# Side-chain replacements in a nanobody designed against ribosomal protein uL18

The target is the bacterial large ribosomal subunit protein uL18: MAKTTSGLNQRKRRHIRVRKKVAGTSDRPRLSVFRSANHIYAQVIDDDNGNTIASASTVEADINQQKDGKTKVEIAAIVGKLAGERATEKGVNKVVFDRAGFKYHGRVKALAEGARKAGLDF

The starting binder is a nanobody, numbered sequentially rather than by an antibody scheme: QVQLQESGGGLVQPGGSLRLSCAASGFISNVLVMSWVRQAPGEGREWVSDILVTNDATFYADSVKGRFTIARDNVKNTLYLLMDSLKSDDTAVYYCARTAPPDGEDTGEPYEHWGQGTQVTVSS

Modelled complex:
Amino acid sequence: MAKTTSGLNQRKRRHIRVRKKVAGTSDRPRLSVFRSANHIYAQVIDDDNGNTIASASTVEADINQQKDGKTKVEIAAIVGKLAGERATEKGVNKVVFDRAGFKYHGRVKALAEGARKAGLDF
Amino acid sequence: QVQLQESGGGLVQPGGSLRLSCAASGFISNVLVMSWVRQAPGEGREWVSDILVTNDATFYADSVKGRFTIARDNVKNTLYLLMDSLKSDDTAVYYCARTAPPDGEDTGEPYEHWGQGTQVTVSS
């Protein structure tokens, strides 16, 4: 298949266009997922005030130490649970989940389910 | 098509400083994470730093924490890595990357754009 890079970019733009932008509030903050090649991040963001209420990521030493013997999906669940625990400690119980255009499966789904196990409602 | 171009590398003495830049030659929509990664000769790639686009939260590998600073200029569409207190172990080719959500429903991996790299050499 002799497909140019611009053709690939158009396919990605079409997928992005069907995806809704998600915003949180102080009463119902946004639980957002960020993935890079090396790390996964969960952030609970108050979009009204522009600040992060709670976060967790694979950069943290305690989580990084658990990588041995675990899949990326299992680690994502741990990250989600920790973010959810930190959010509930700050009085946050309800969030809106922002998958940020990532498909809801694999690491993204595991992170969300971990956050639910920690007590977040979404 | 977007190309990323790193610059600012070079030869520096131990304890010296450098500022790396990464410019994009086009618009990349929906970028969520911008990254620096390095590769020393004969070694695998080593993560250096991430910045999250939505709130500019920054993250660093332990080996560079306190010495390197990641920053970006949204107006110029440029990513930076400010490197202080350089050591010989920092000698590597440095690459920038921009990560966007995966394409479609059938992929679990991020879509990544990578630069060509810039050489940083910290002399003995």
């Amino acid at each position: 298949m002799a497909k140019t890079t611009s053709g690939l970019n158009q396919r990605k733009r079409r997928h992005i266009r069907v995806r809704k932008k998600v915003a949180g509030t102080s009463d119902r903050p946004r639980l957002s997922v960020f993935r890079s090649a090396n790390h996964i991040y969960a952030q609970v963001i108050d979009d009204d005030n522009g600040n992060t209420i709670a976060s967790a990521s694979t950069v943290e030493a305690d989580i990084n130490q658990q990588k041995d013997g675990k899949t990326k999906v299992e680690i994502a669940a741990i990250v989600g649970k920790l973010a959810g625990e930190r959010a509930t400690e700050k009085g946050v119980n309800k969030v809106v989940f922002d998958r940020a255009g990532f498909k809801y499966h694999g690491r993204v789904k595991a992170l969300a389910e971990g956050a639910r196990k920690a007590g977040l409602d979404f | 098509q977007v190309q990323l171009q790193e610059s600012g590398g070079g030869l520096v003495q131990p304890g010296g400083s450098l500022r790396l830049s990464c410019a994009a030659s086009g618009f990349i929509s929906n970028v969520l994470v911008m990254s620096w990664v390095r590769q020393a000769p004969g070694e695998g790639r080593e993560w250096v730093s991430d910045i999250l686009v939505t709130n500019d939260a920054t993250f660093y590998a332990d080996s560079v924490k306190g010495r390197f600073t990641i920053a970006r200029d949204n107006v110029k569409n440029t990513l930076y890595l400010l490197m202080d207190s350089l050591k010989s172990d920092d000698t590597a080719v440095y690459y920038c990357a921009r990560t966007a959500p995966p394409d479609g429903e059938d992929t679990g991996e991020p879509y990544e754009h990578w630069g060509q790299g810039t050489q940083v050499t910290v002399s003995s």

Every structure and outcome here reflects how a predictive model sees the interface, and none comes from an experiment.

The first step, F59P/P102A, alters two binder loops. In CDR2, F59 rests against target Y41 and V59, and in CDR3, P102 lies against target F102. Predicted affinity falls steeply, so the starting design remains the current lead. The model cannot place the variant reliably. Proline at 59 removes an aromatic ring and may distort the backbone, while alanine at 102 may loosen CDR3, and either could be responsible.

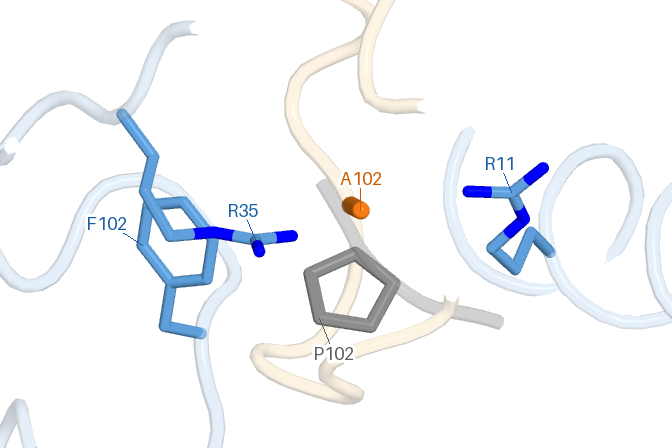
P102A near target R11, R35 and F102, with the old side chain in gray, the new one in orange and target residues in blue. Dashes in these pictures mark polar contacts in a single prediction; the text counts only contacts that most of the models share.

D50T replaces a CDR2 aspartate that hydrogen-bonds to target S36 and Y41 and also leans on that tyrosine. By the model, the variant is far less likely to bind, and it is dropped. No dependable binding geometry emerges. Threonine is uncharged and holds its single hydroxyl close to the backbone, so it probably cannot bridge the two target residues as the carboxylate does.

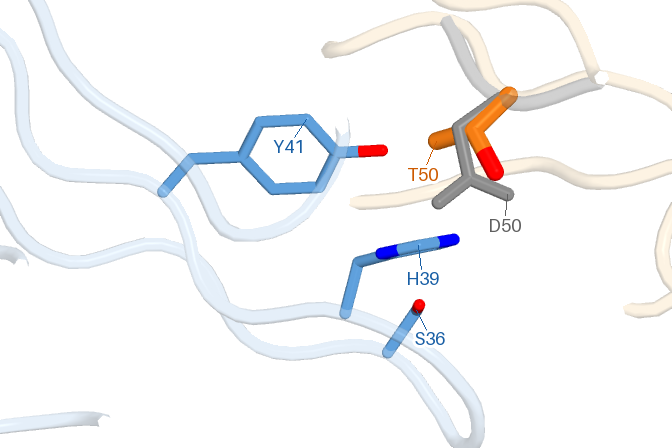
D50T, laid onto the earlier design's pose, with target S36, H39 and Y41.

Next comes P101Y, at a CDR3 proline that contacts target G101 and F102. Predicted affinity is essentially unchanged, and proline stays. The tyrosine meets the same residues, but the binder shifts: its V33 reaches target F34, its T99 reaches target F102, and its E109 hydrogen-bonds to target H105. The added contacts may only repay the cost of accommodating a larger ring.

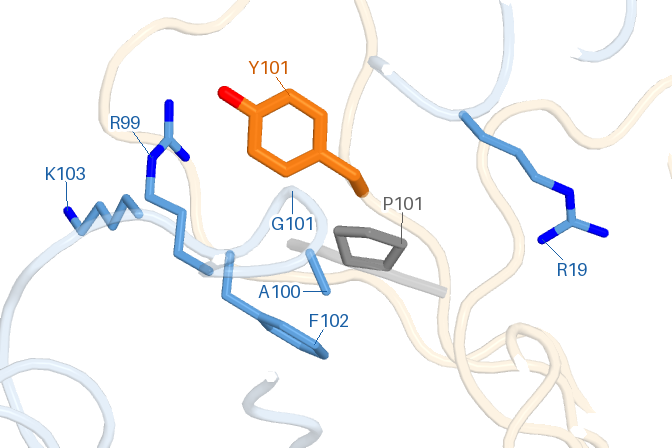
P101Y with target R19 and the stretch from R99 to K103.

F59L/D106G changes the ring that covers target Y41 and V59, along with a CDR3 aspartate that grazes target K103. A large fall in predicted affinity follows, and neither replacement is kept. The complex becomes too uncertain to assign contacts. Leucine is hydrophobic but lacks a flat aromatic face, and glycine may make CDR3 too mobile. This step cannot separate the two effects.

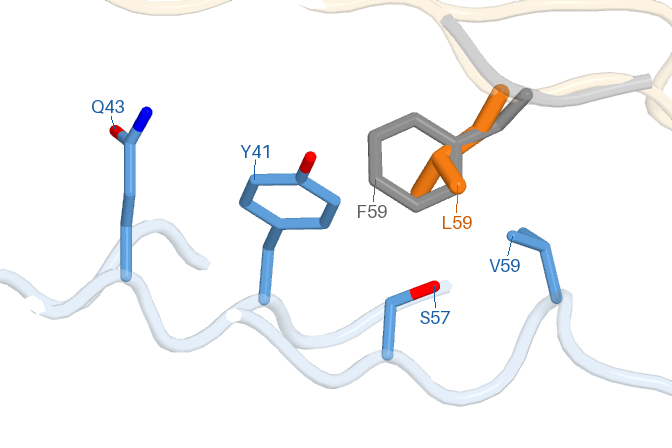
F59L with target Y41, Q43, S57 and V59.

In V33D/D103E, the CDR1 valine sits against target S36, whereas the CDR3 aspartate has no consistent partner. The model rates this pair much less likely to bind, and the current lead stands. It finds no convincing way to dock the variant. A charge buried at position 33 is a plausible cause, although the milder replacement at 103 is not ruled out.

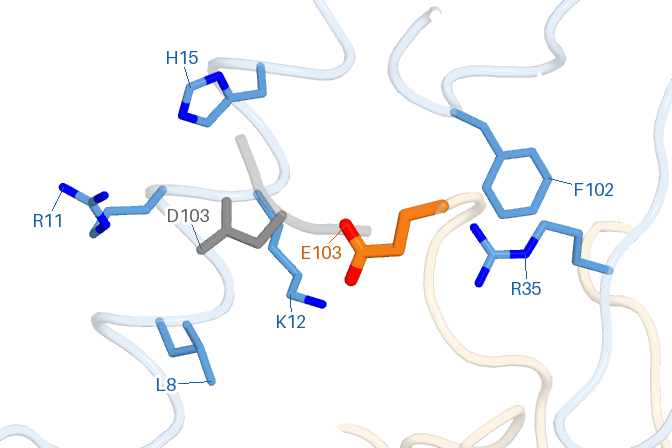
D103E, laid onto the earlier design's pose, with target L8, R11, K12, H15, R35 and F102.

N30M/F59M puts methionine in place of a CDR1 asparagine that brushes target R19 and of the phenylalanine beside target Y41 and V59. Predicted affinity drops sharply, and both are discarded. The binder's position is left unresolved. A flexible methionine may be a poor substitute for a rigid ring, though position 30 could contribute too.

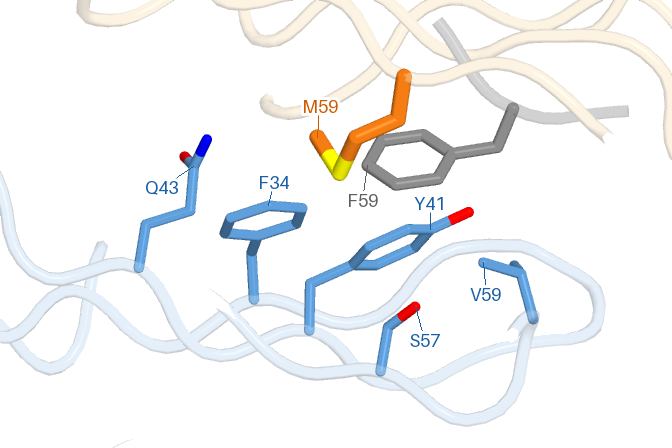
F59M with target F34, Y41, Q43, S57 and V59.

F59Y adds a hydroxyl to the same ring, next to target Y41 and V59. The variant is about as likely to bind as the current lead, by the model, so phenylalanine is retained. Tyrosine keeps both contacts. This suggests that the aromatic ring is the useful feature and that the hydroxyl is merely tolerated.

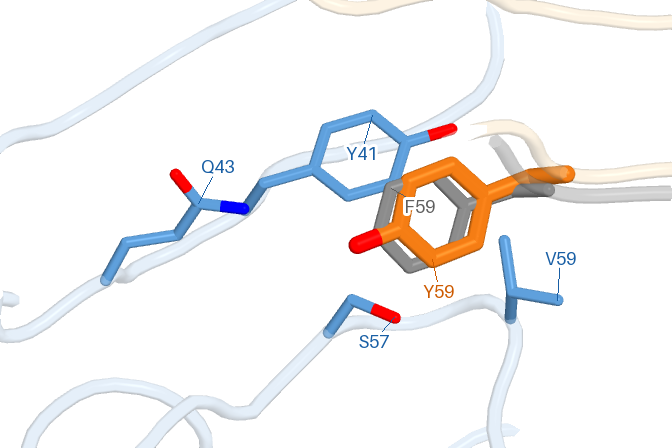
F59Y with target Y41, Q43, S57 and V59.

G108D gives a side chain to a CDR3 glycine that only skims target R35. Predicted affinity rises, and the variant becomes the current lead. Binder D108 hydrogen-bonds through its backbone to target R35 and lies against target H105, while binder P110 gains contact with target F102. Replacing glycine probably steadies the loop and fills some space, and a negative charge may suit this basic patch.

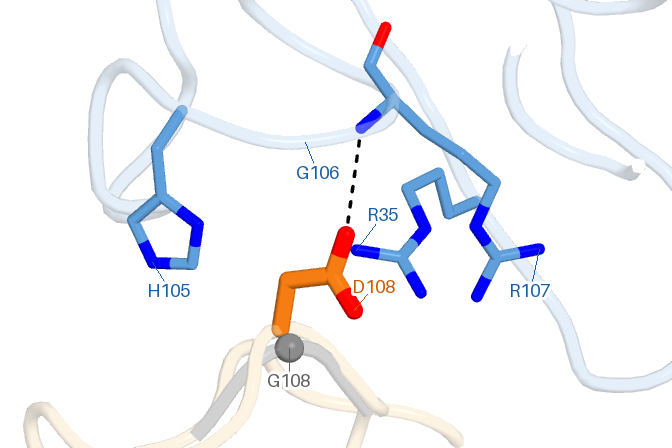
G108D with target R35, H105, G106 and R107.

L32D/D108G replaces a CDR1 leucine that touches target A100 and F102, and removes the aspartate that engages target R35 and H105. Predicted affinity holds roughly level, and the current lead keeps L32 and D108. The restored glycine has no lasting contact, while D32 trades nonpolar packing for a salt bridge to target R19. Since glycine alone ranks below aspartate at 108, the new bridge may make up the difference.

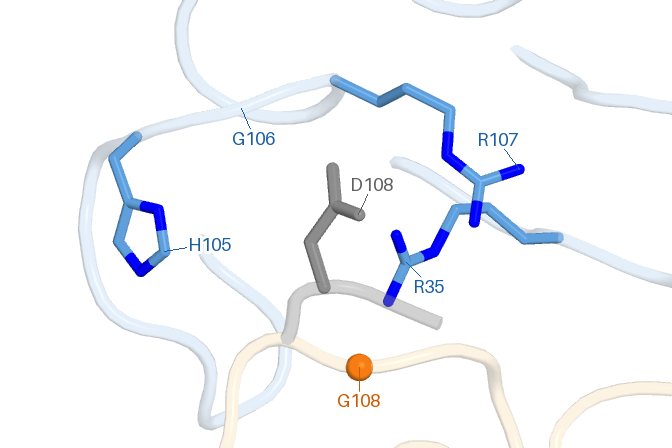
D108G with target R35, H105, G106 and R107.

The step T107R/D108A involves adjacent CDR3 residues, a threonine in faint contact with target H105 and the aspartate that meets target R35 and H105. The result is less likely to bind, by the model, and is set aside. Alanine preserves the backbone hydrogen bond to R35 but loses H105, and the new arginine finds no stable partner. Lost packing could explain the decline, as could a more positive loop facing a basic surface.

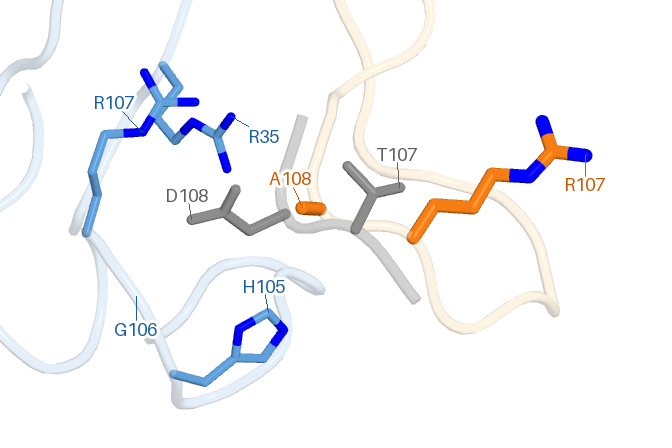
T107R/D108A with target R35, H105, G106 and R107.

V31T/E105D makes two conservative replacements, at a CDR1 valine with no regular target contact and a CDR3 glutamate at the fringe of target K103. Predicted affinity falls, leaving the current lead in place. T31 remains unengaged, and D105 forms a backbone hydrogen bond to K103, while binder E112 loses its hydrogen bond to the backbone of target A37. This exchange does not clearly explain the outcome.

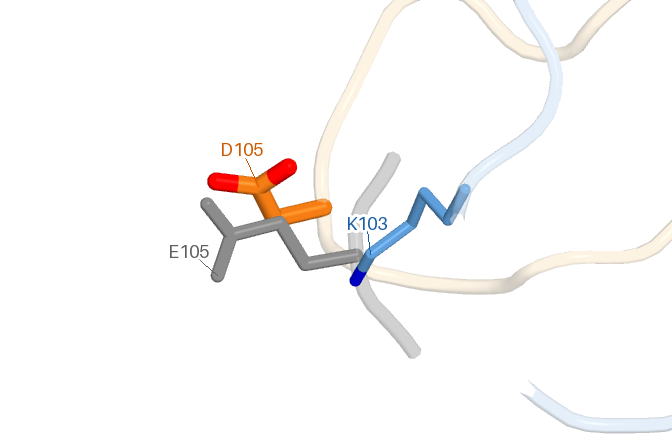
E105D with target K103, the old binder laid onto the new pose.

P102W exchanges the CDR3 proline beside target F102 for tryptophan. The model finds binding less likely, so proline is kept. The tryptophan makes only glancing contact with target G101, and binder P110 also parts from F102. Proline's compact ring probably shapes the loop around the target phenylalanine in a way that a bulky side chain cannot.

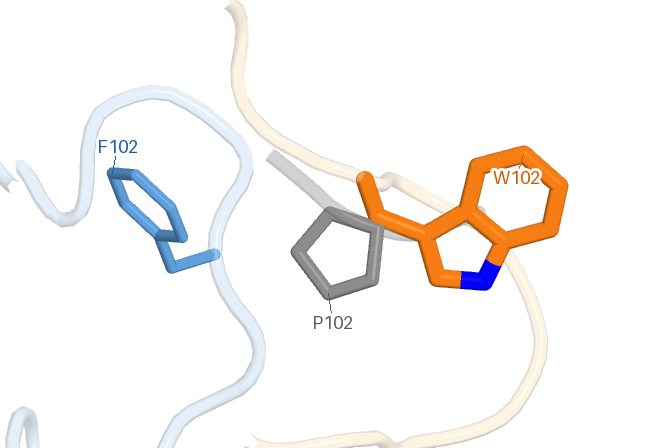
P102W with target F102.

L52D/E112A acts on two separate patches. In CDR2, L52 nestles among target F34, Y41 and Q43, and in CDR3, E112 touches target A37 and hydrogen-bonds to its backbone. Predicted affinity falls a long way, and the pair is rejected. The model offers no trustworthy arrangement of the two proteins. A carboxylate against the aromatic patch is the likelier cause, though neither replacement is tested alone.

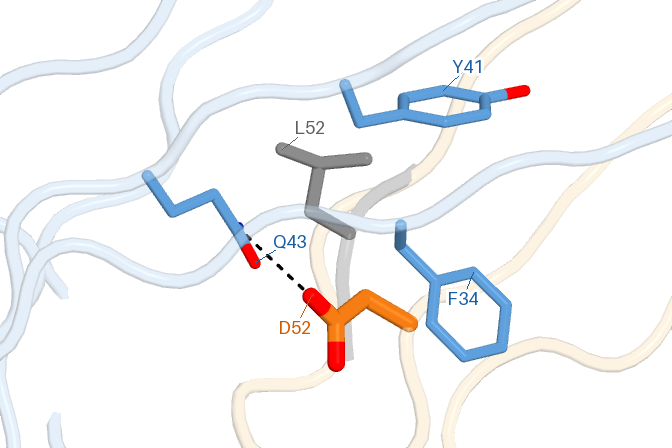
L52D with target F34, Y41 and Q43.

With L32F/F59D, the residues replaced are the leucine against target A100 and F102 and the phenylalanine against target Y41 and V59. Binding becomes far less likely, by the model, and the current lead is unchanged. No well-defined complex is predicted. Aspartate at 59 puts a charge where a ring seems to be preferred, and the larger residue at 32 might add crowding.

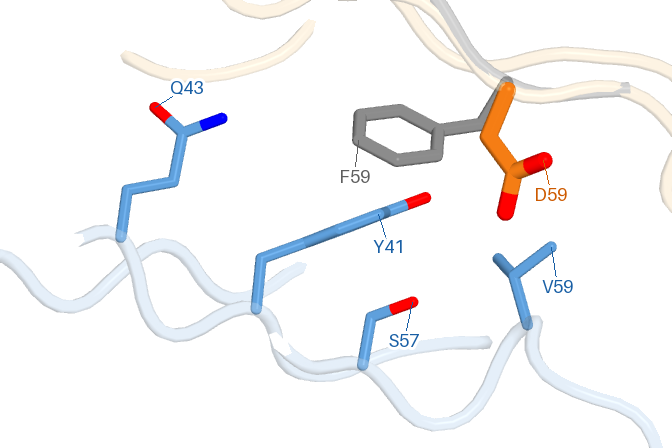
F59D, laid onto the earlier design's pose, with target Y41, Q43, S57 and V59.

E105S/T107G trims two CDR3 residues that lightly touch target K103 and H105, respectively. There is a steep fall in predicted affinity, and neither is carried forward. The model no longer settles on a placement, which such marginal contacts do not explain. Lost negative charge or added loop flexibility may be involved.

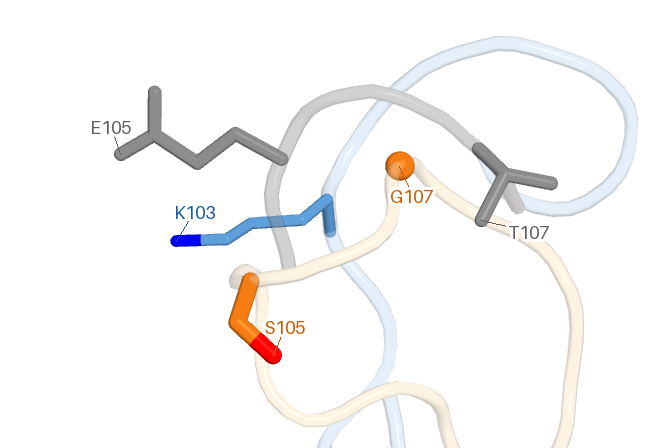
E105S/T107G, laid onto the earlier design's pose, with target K103.

T99S/E112I alters both ends of CDR3, where T99 contacts target S36 and E112 lies against target A37, hydrogen-bonded to its backbone. The variant is more likely to bind, by the model, and takes over as the current lead. S99 just reaches target R35, S36 and A37, and I112 keeps the packing with A37 without the hydrogen bond. A nonpolar neighbor may suit that alanine, or the smaller serine may let the loop settle, but the gain belongs to the pair.

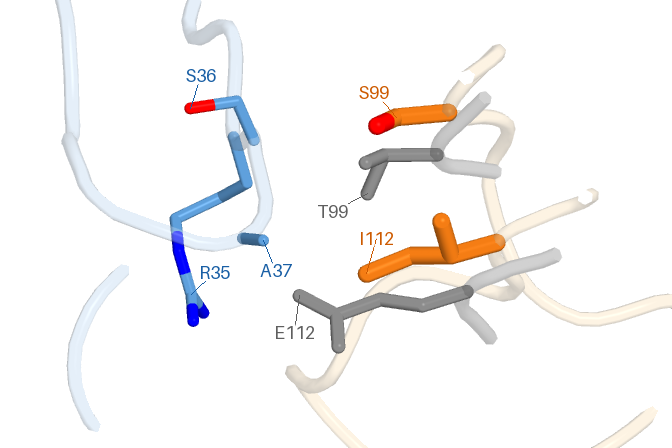
T99S/E112I with target R35, S36 and A37.

In T54V/D108Q, the CDR2 threonine touches target F34. The aspartate makes its backbone hydrogen bond to target R35 and, in the current lead, also engages target R107 through packing, a salt bridge and a hydrogen bond to that residue's backbone. Predicted affinity rises, and both replacements are adopted. V54 contacts target F34 and I45. Q108 keeps the bond to R35 and gives up R107 to lie along target K103 and H105, hydrogen-bonding to the histidine, while binder N30 loses contact with target R19. Valine's nonpolar surface and glutamine's longer reach may each help.

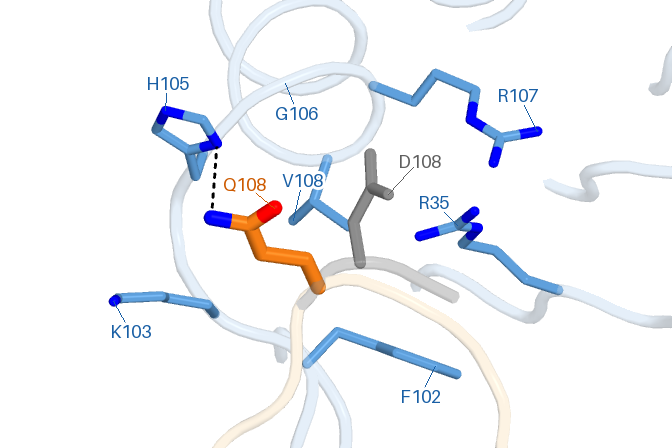
D108Q with target R35, F102, K103, H105 and R107.

This last variant is the best of the series and, by the model, far more likely to bind than the start. It carries T54V/T99S/G108Q/E112I: QVQLQESGGGLVQPGGSLRLSCAASGFISNVLVMSWVRQAPGEGREWVSDILVVNDATFYADSVKGRFTIARDNVKNTLYLLMDSLKSDDTAVYYCARSAPPDGEDTQEPYIHWGQGTQVTVSS

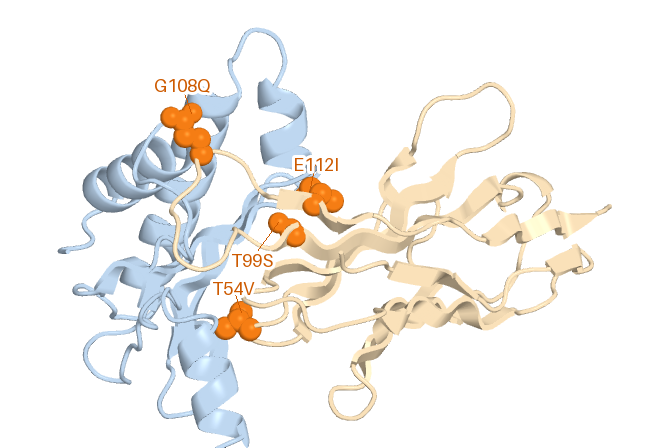
The whole final complex, with the target in pale blue, the binder in pale orange and the side chains that differ from the start as orange spheres.

The predictions favor a binder that covers the target's exposed strands with nonpolar side chains and a few well-placed polar ones. In the confidently modelled final complex, binder L52 and V54 together cover target F34, Y41, Q43 and I45. Binder position 59 appears to need an aromatic ring, phenylalanine or tyrosine, although every other residue tried there comes with a second replacement. Binder D50, bridging target S36 and Y41, has the clearest individual support, and binder N55 adds hydrogen bonds to target Q43 and T52. The target loop from S36 to H39 is met by hydrophobic binder residues V33, W47, I112 and W114.

Around target F102, the predictions favor compact packing from binder L32, P101, T107 and P110, with proline retained at binder position 102. Tyrosine at 101 is tolerated, as is aspartate at 32 in the one pairing tried. The surrounding basic surface suits an acidic, polar CDR3: binder D106 pairs with target R19 and R99, binder E109 pairs with target R35 and R107, and binder S99 hydrogen-bonds to the backbone of R35. Binder position 108 does best with a polar side chain that reaches the target, such as aspartate or glutamine.

The predictions argue against threonine at binder position 50 and tryptophan at 102. Less certainly, because the evidence comes from paired replacements, they also disfavor a charge at 33 or 52, loss of the ring at 59, and changes that make the middle of CDR3 more flexible or less acidic.